The target was the bacterial molybdopterin synthase sulfur carrier subunit.

Target sequence: MKLLYFAIVRERLKRSEEDIDFTGTVAELRKVLIEKYPELEPILQRVKFAVNEEYVEDEYMLRGEERVAIIPPVSGG

Starting nanobody, numbered sequentially along the chain: QVQLQESGGGLVQPGGSLRLSCAASGFTFEYDYLSWVRQAPGEGREWVSVIDVDTGYSYYVDSVKGRFTIARDNVKNTLYLLMDSLKSDDTAVYYCAKTSFDSDWEPSTYWGQGTQVTVSS

Predicted complex (target, then binder):
Amino acid sequence: MKLLYFAIVRERLKRSEEDIDFTGTVAELRKVLIEKYPELEPILQRVKFAVNEEYVEDEYMLRGEERVAIIPPVSGG
Amino acid sequence: QVQLQESGGGLVQPGGSLRLSCAASGFTFEYDYLSWVRQAPGEGREWVSVIDVDTGYSYYVDSVKGRFTIARDNVKNTLYLLMDSLKSDDTAVYYCAKTSFDSDWEPSTYWGQGTQVTVSS
């Protein structure tokens, strides 16, 4: 699976993408990312995930072959 | 300071096309978002499209996917929304927006004045 990091997440990680071996729900992926990058927890709790350019909910099941965009919030209001 | 100026709106027939432009100044090529946002009468704001400045990755709301294209001209520092196959439901004020994040991960969004798009037979 390929993660695509947007905006401040990309800047803080110093990479625009990352290949990982993962299957499970989006909720589980969020936890894995927070464990891997605990300094990013405040933003990772607020990101949305997109598969095939469509937002997906936390219950969405990832099979491990997707391109998953990690999109920080675009608005404070 | 960030300055955003939209242009290119107008009245168009269903099935028609428009190109919106947003001239941007006062920001650097960093981790910022650029986006097009629309607000229809009596509705909230809807993020239509977002482009990541550094990677060029773009994102679209489902209702415009395949019809609208976000593009950026780095030389002119201008953001475009190419709108094809326009429908009456696309009638809205369209805003150019820039989102940046502070050290506390809080987004701040800078807005243009908006440009009216009206799709009417």

All structures and statements about binding here came from computation, and none from experiment.

The mutant Y31Q + E106W was predicted to bind worse than the starting nanobody. It exchanged an aromatic ring in CDR1 for an amide, and an acid in CDR3 for a bulky indole. Neither protein could be placed reliably on the target, so contacts offered no explanation, and the start remained the working design.

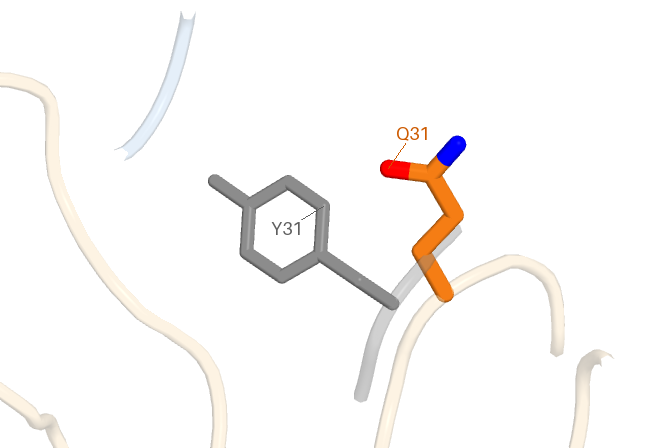
Y31Q is shown with the old binder laid onto the new pose, the old side chain gray and the new one orange; target residues, blue in close-ups, are too distant to be drawn. Only one of the repeated predictions is pictured each time, with dashes for its possible hydrogen bonds; only those that persist from model to model count as bonds in the text.

D52Y + E106D was computed to be unfavorable. A large aromatic took the place of a small CDR2 acid, while binder position 106 kept its charge on a shorter side chain. The binding mode remained uncertain.

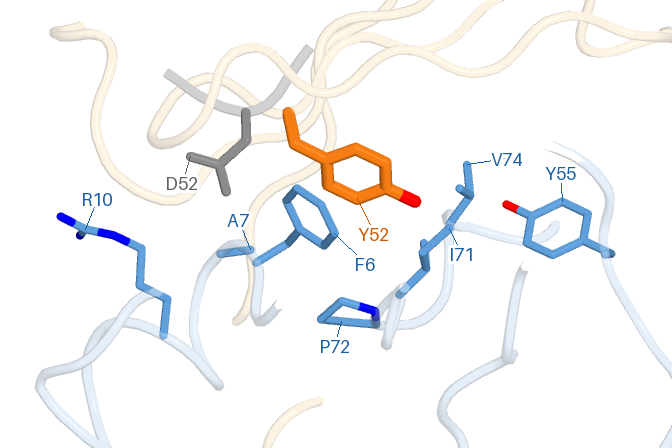
D52Y is shown with target residues including Phe6, Arg10, Tyr55 and Ile71.

For D52I + W105K, the prediction was worse binding. The replacements made binder position 52 hydrophobic and put a flexible, positively charged chain where CDR3 had carried a broad ring. Without a dependable model of the complex, neither could be tied to a lost interaction.

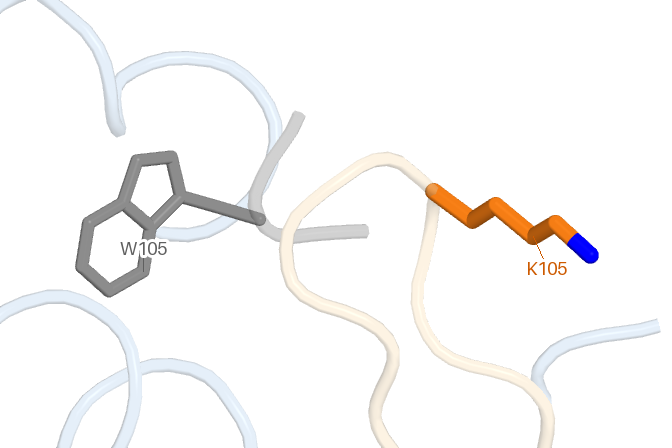
W105K is shown with the old binder laid onto the new pose and no target residue within drawing distance.

Y31D + Y33E was computed to be unfavorable. Two CDR1 tyrosines became acids, removing aromatic surface and adding negative charge beside the binder's Glu30 and Asp32. Carboxylates are costly to bury, although the pose was too uncertain to show whether that mattered here.

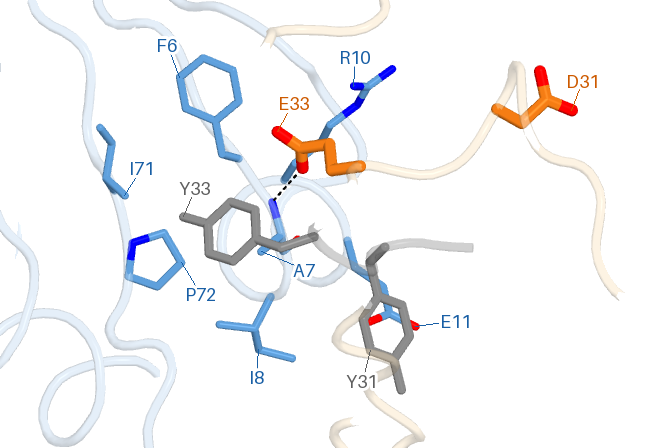
Y31D + Y33E is shown with target residues including Ala7, Arg10, Glu11 and Pro72.

The mutant Y33F + S58T was predicted to bind worse. Both replacements were conservative, one deleting a hydroxyl in CDR1 and the other adding a methyl group in CDR2. The complex stayed poorly defined, leaving the cause open.

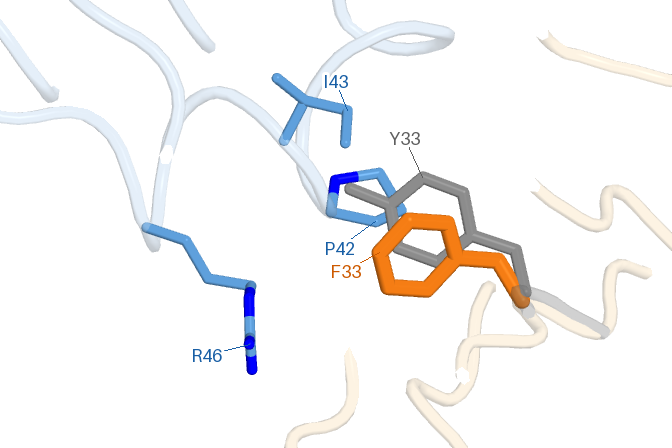
Y33F is shown near target Pro42, Ile43 and Arg46, with the old binder laid onto the new pose.

Y31D + Y33N came out as unfavorable in the computation. Binder position 33 received a neutral amide this time, and again no trustworthy pose emerged. The two mutants carrying Asp31 suggested that trading both CDR1 rings for smaller polar groups suited the target poorly, though they did not show which position mattered.

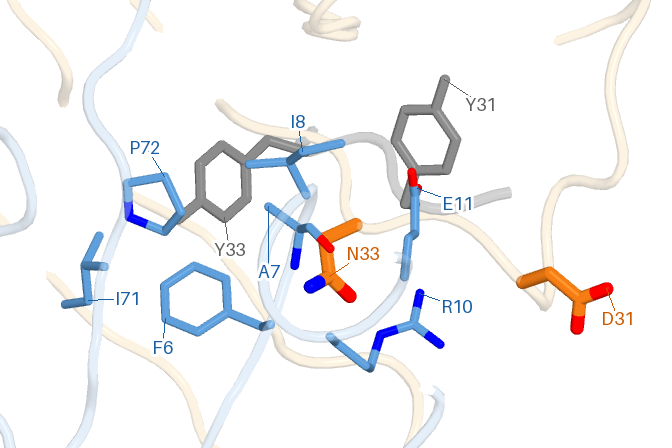
Y31D + Y33N is shown among target residues including Phe6, Ala7, Arg10 and Glu11.

With T99A + F101L, the nanobody was predicted to bind worse. Both CDR3 side chains became smaller, one losing its hydroxyl and the other its aromatic ring. Their partners on the target could not be assigned with confidence.

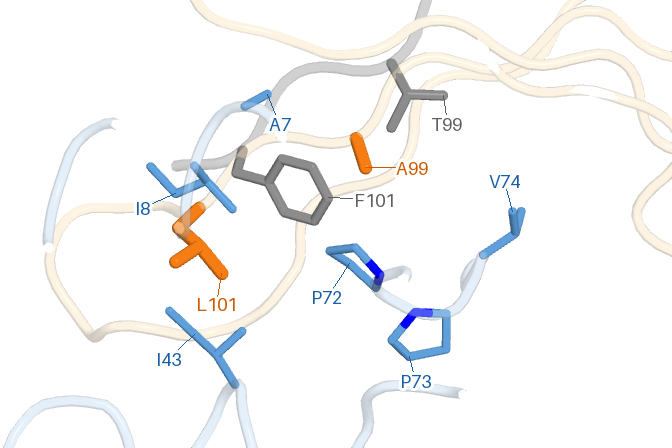
T99A + F101L is shown with target residues including Ile8, Ile43, Pro72 and Val74.

F29S + T109E was computed to be unfavorable. It added an acid near the end of CDR3 and removed a CDR1 phenylalanine of a kind that often supports the loop from within. A loosened loop was one possibility, but no reliable complex was available to support it.

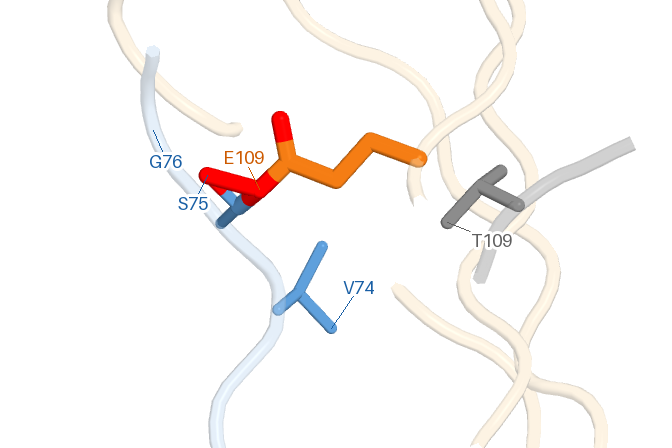
T109E is shown beside target Val74, Ser75 and Gly76.

The pair D52L + Y57M was predicted to bind worse. Two flexible hydrophobic side chains replaced an acid and an aromatic in CDR2, without settling the nanobody into a defined position. The starting sequence was still the working design.

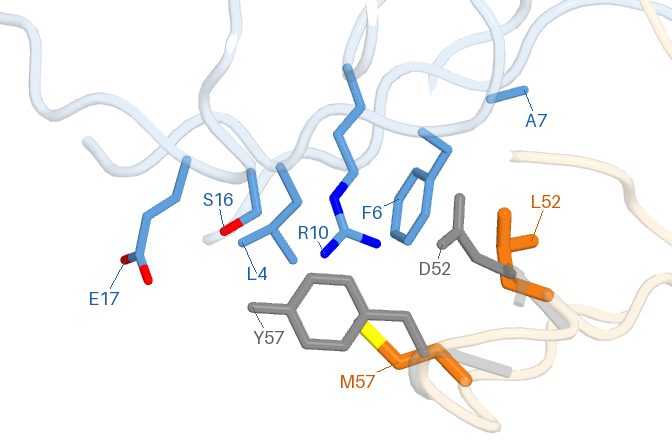
D52L + Y57M is shown with target residues including Leu4, Phe6, Arg10 and Glu17.

D54G + F101Y was predicted to bind better and became the working design. The nanobody now took up a well-defined pose. In CDR3, Tyr101 rested against target Ile8 and Pro72 and formed a hydrogen bond to the backbone of target Pro73. Tyrosine plausibly suited this site because it kept a ring for the hydrophobic surface and added a hydroxyl for the exposed backbone.

In CDR2, Gly54 only grazed target Arg10. Glycine might have eased the turn of the loop, but since the replacements arrived together, neither could take the credit alone.

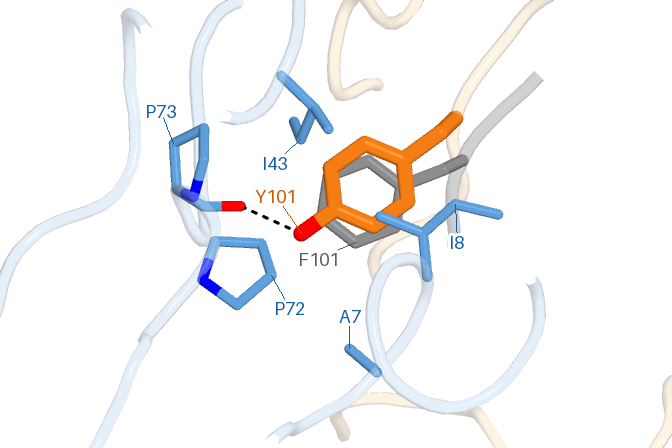
F101Y is shown with target Ala7, Ile8, Ile43, Pro72 and Pro73.

Against that working design, T55Y + E106Q was computed to be unfavorable. The binder's Thr55, in CDR2, had lain against target Phe6 and Arg10, and its Glu106 had formed a salt bridge with target Arg46. The mutant could no longer be placed reliably. Glutamine lacked the charge for that bridge, and tyrosine may have been too large for the threonine's site.

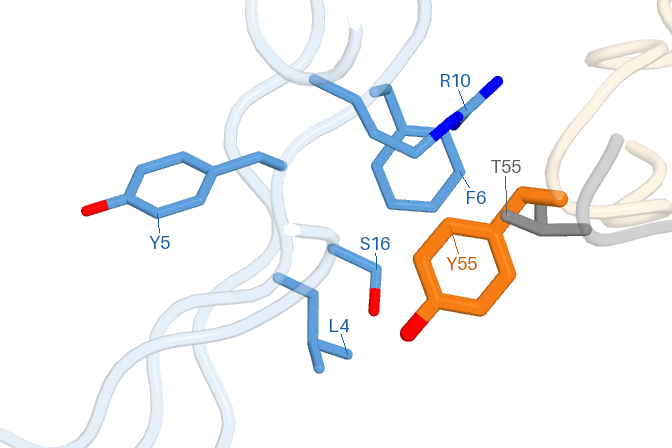
T55Y is shown with target Leu4, Tyr5, Phe6, Arg10 and Ser16.

Y57H + T99F was predicted to bind far worse. In the working design, Tyr57 of CDR2 had touched target Phe6, Glu53 and Ala69, while Thr99 of CDR3 had sat against target Val74 and hydrogen-bonded to its backbone. The mutant's pose was uncertain. Histidine offered a smaller, more polar ring, and phenylalanine may have crowded the close approach to the target backbone that threonine allowed.

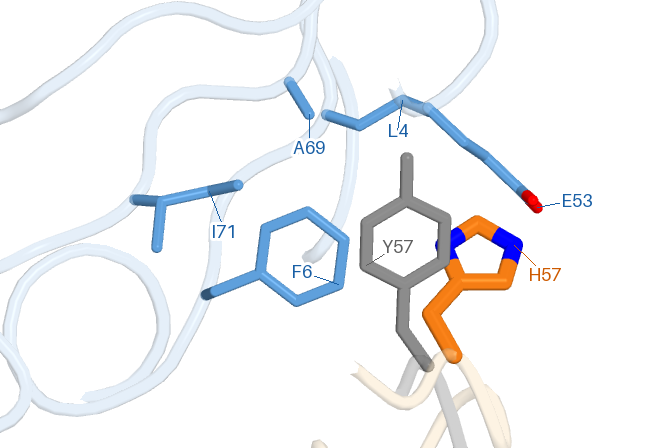
Y57H is shown with target Leu4, Phe6, Glu53, Ala69 and Ile71.

The mutant Y31F + Y33M was computed to be strongly favorable, and both CDR1 replacements entered the working design. The binder's Tyr31 had leaned on target Arg10 and Glu11; Phe31 kept both contacts and also reached Ala7, suggesting that the hydroxyl was dispensable there. The binder's Tyr33 had met target Ala7, Pro72 and Val74 and hydrogen-bonded to the Pro72 backbone. Met33 gave up that bond and the Val74 contact but added target Phe6 and Ile71, as a flexible nonpolar chain might on a hydrophobic patch.

CDR2 contacts shifted too. Its Tyr57 left target Ala69 and gained a hydrogen bond to target Glu17, while its Tyr59 picked up target Phe6 and Ala50. The large predicted gain could have come from either replacement or both.

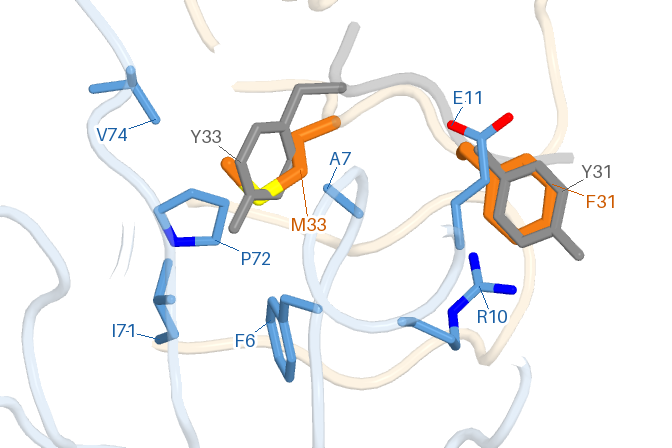
Y31F + Y33M is shown with target residues including Phe6, Ala7, Arg10, Glu11 and Pro72.

M33Y + V50W was predicted to bind better and was carried forward as the working design. Back at binder position 33, tyrosine let go of target Phe6 and Ile71 but recovered the Val74 contact and the hydrogen bond to the Pro72 backbone. In CDR2, Val50 had scarcely reached target Tyr55, Ile71 and Val74. The much larger Trp50 pressed against Ile71 and Val74 and hydrogen-bonded to target Tyr55, apparently filling space that valine had left open.

Elsewhere, the binder's Thr55, Tyr57 and Tyr59 gained contacts with target Phe6, Ala69 and Tyr55, respectively. Binder Trp47 lost target Val74, binder Tyr59 lost target Phe6, and the hydrogen bond to target Glu17 disappeared. Because Trp50 came with the reversion, the result did not establish whether tyrosine or methionine was preferable at position 33.

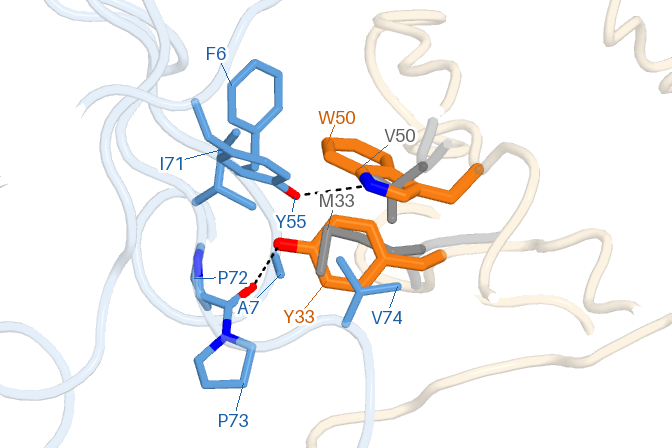
M33Y + V50W is shown with target residues including Tyr55, Ile71, Pro72 and Val74.

Y33L + W105I was computed to be strongly unfavorable. Trp105 of CDR3 had spread across target Ile8, Arg12, Leu40, Pro42 and Ile43, with its backbone hydrogen-bonded to target Arg46. Ile105 made no lasting contact at all, probably because it could not span this broad, largely hydrophobic helical surface. In CDR1, Leu33 still touched target Ala7 and Val74 but lost both the packing and the hydrogen bond at Pro72. The binder's Tyr57 also slipped off target Ala69.

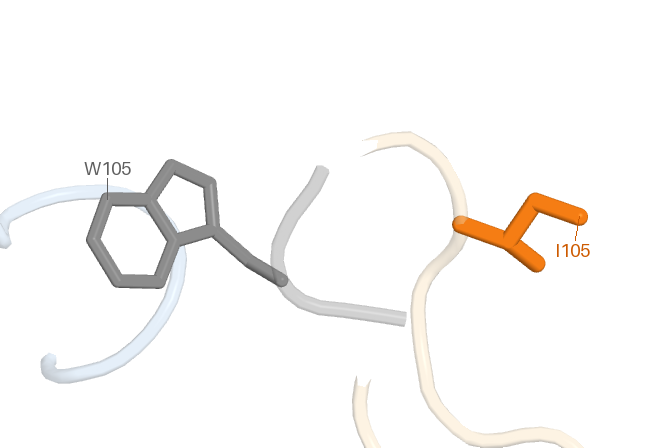
W105I is shown with the old binder laid onto the new pose and no target residue near enough to draw.

For Y57M + Y59V, predicted binding was far worse. These CDR2 tyrosines had covered separate spots, Tyr57 on target Phe6 and Ala69, and Tyr59 on target Tyr55. Met57 touched target Leu4 and Phe6, and Val59 met target Ala50, Tyr55 and Ile71. The binder's Trp47 and Pro107 also gained target Val74 and Ser75, respectively.

However, binder Phe31 lost target Ala7, Trp50 lost its hydrogen bond to target Tyr55, and framework Lys65 lost its salt bridge with target Glu54. The new nonpolar contacts seemingly could not make up for the missing rings and polar links.

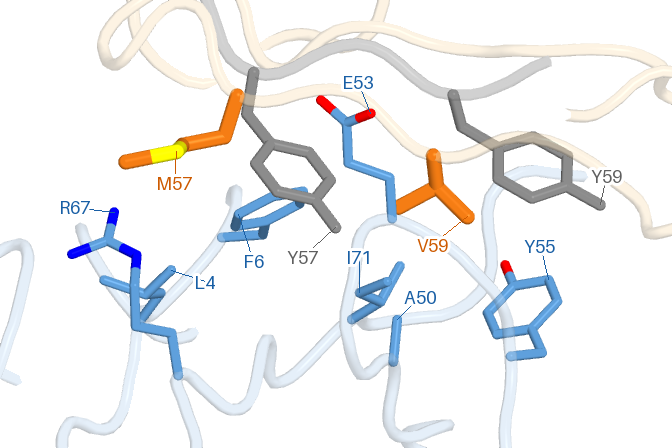
Y57M + Y59V is shown with target residues including Leu4, Phe6, Ala50, Tyr55 and Ile71.

F31D + Y101F was computed to be highly unfavorable. The binder's Phe31 had covered target Ala7, Arg10 and Glu11, and its Tyr101 had nestled among target Ala7, Ile8, Ile43, Pro72 and Pro73. The mutant had no dependable binding mode. Phe101 lacked the hydroxyl that probably supplied the bond to the Pro73 backbone, while Asp31 removed a ring and may have brought a like charge near target Glu11. Either could have contributed.

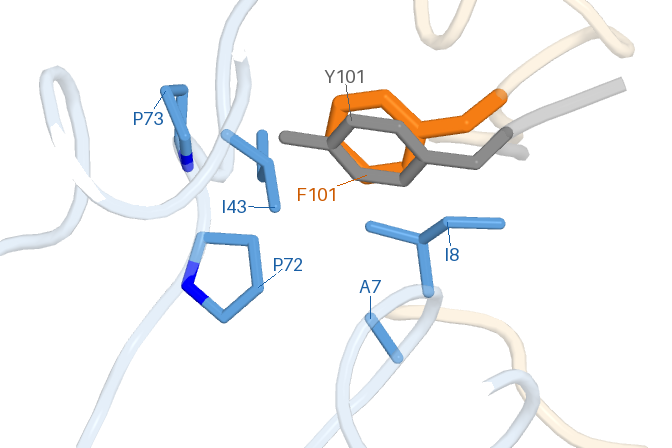
Y101F is shown with target Ala7, Ile8, Ile43, Pro72 and Pro73, with the mutant laid onto the earlier design's pose.

The mutant E30W + Y57L was predicted to bind much worse. Glu30 of CDR1 had held target Arg10 through both a backbone hydrogen bond and a salt bridge. Trp30 kept the backbone bond and lay against target Arg10 and Glu11, but the charge pairing was gone. In CDR2, Leu57 retained target Phe6 and lost Ala69.

The binder's Trp50 moved its packing from target Ile71 to target Tyr55, its Tyr59 did the reverse, and its Tyr101 lost target Ala7. The missing salt bridge and the reduced coverage at position 57 were both plausible causes.

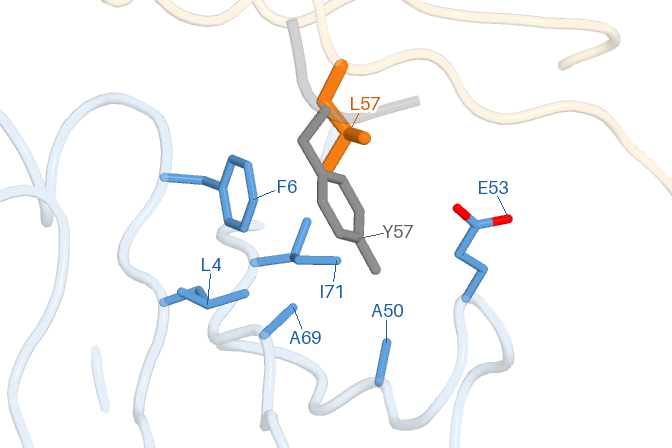
Y57L is shown with target residues including Leu4, Phe6, Glu53 and Ala69.

The best design overall was the working design reached with M33Y + V50W. It differed from the start by Y31F + V50W + D54G + F101Y, had a confidently modelled interface, and was predicted to bind far better.

Final sequence: QVQLQESGGGLVQPGGSLRLSCAASGFTFEFDYLSWVRQAPGEGREWVSWIDVGTGYSYYVDSVKGRFTIARDNVKNTLYLLMDSLKSDDTAVYYCAKTSYDSDWEPSTYWGQGTQVTVSS

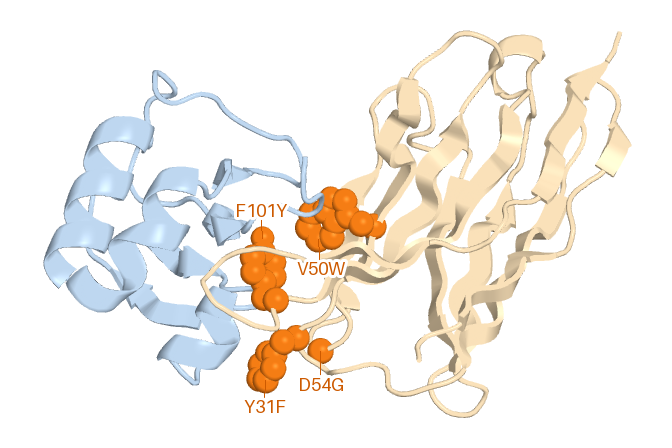
The whole final complex is shown with the target pale blue, the binder pale orange and the side chains that differ from the start as orange spheres.

Taken together, the predictions favored a binder that covered this target's hydrophobic surfaces with aromatic rings, several also making hydrogen bonds. In CDR3, that meant Tyr101 reaching the backbone of target Pro73, a broad Trp105 on the helical patch around target Ile8 and Ile43, and a compact Thr99 beside target Val74. In CDR1, they favored Phe31 over target Ala7, Arg10 and Glu11, with tyrosine or methionine at position 33 against target Pro72. The preferred CDR2 had Trp50 on target Ile71 and Val74, Tyr57 and Tyr59 on target Phe6 and Tyr55, and the small residues Asp52, Gly54 and Thr55. Salt bridges completed the modelled interface, joining binder Glu30, Lys65 and Glu106 to target Arg10, Glu54 and Arg46, respectively.

The predictions disfavored mutants that put an acid at binder position 31, added bulk at 55 or 99, removed the hydroxyl at 101, shrank the aromatics at 57, 59 or 105, or neutralized Glu30 or Glu106. Since every mutant carried two replacements, these preferences were firmer for the combinations than for any single position.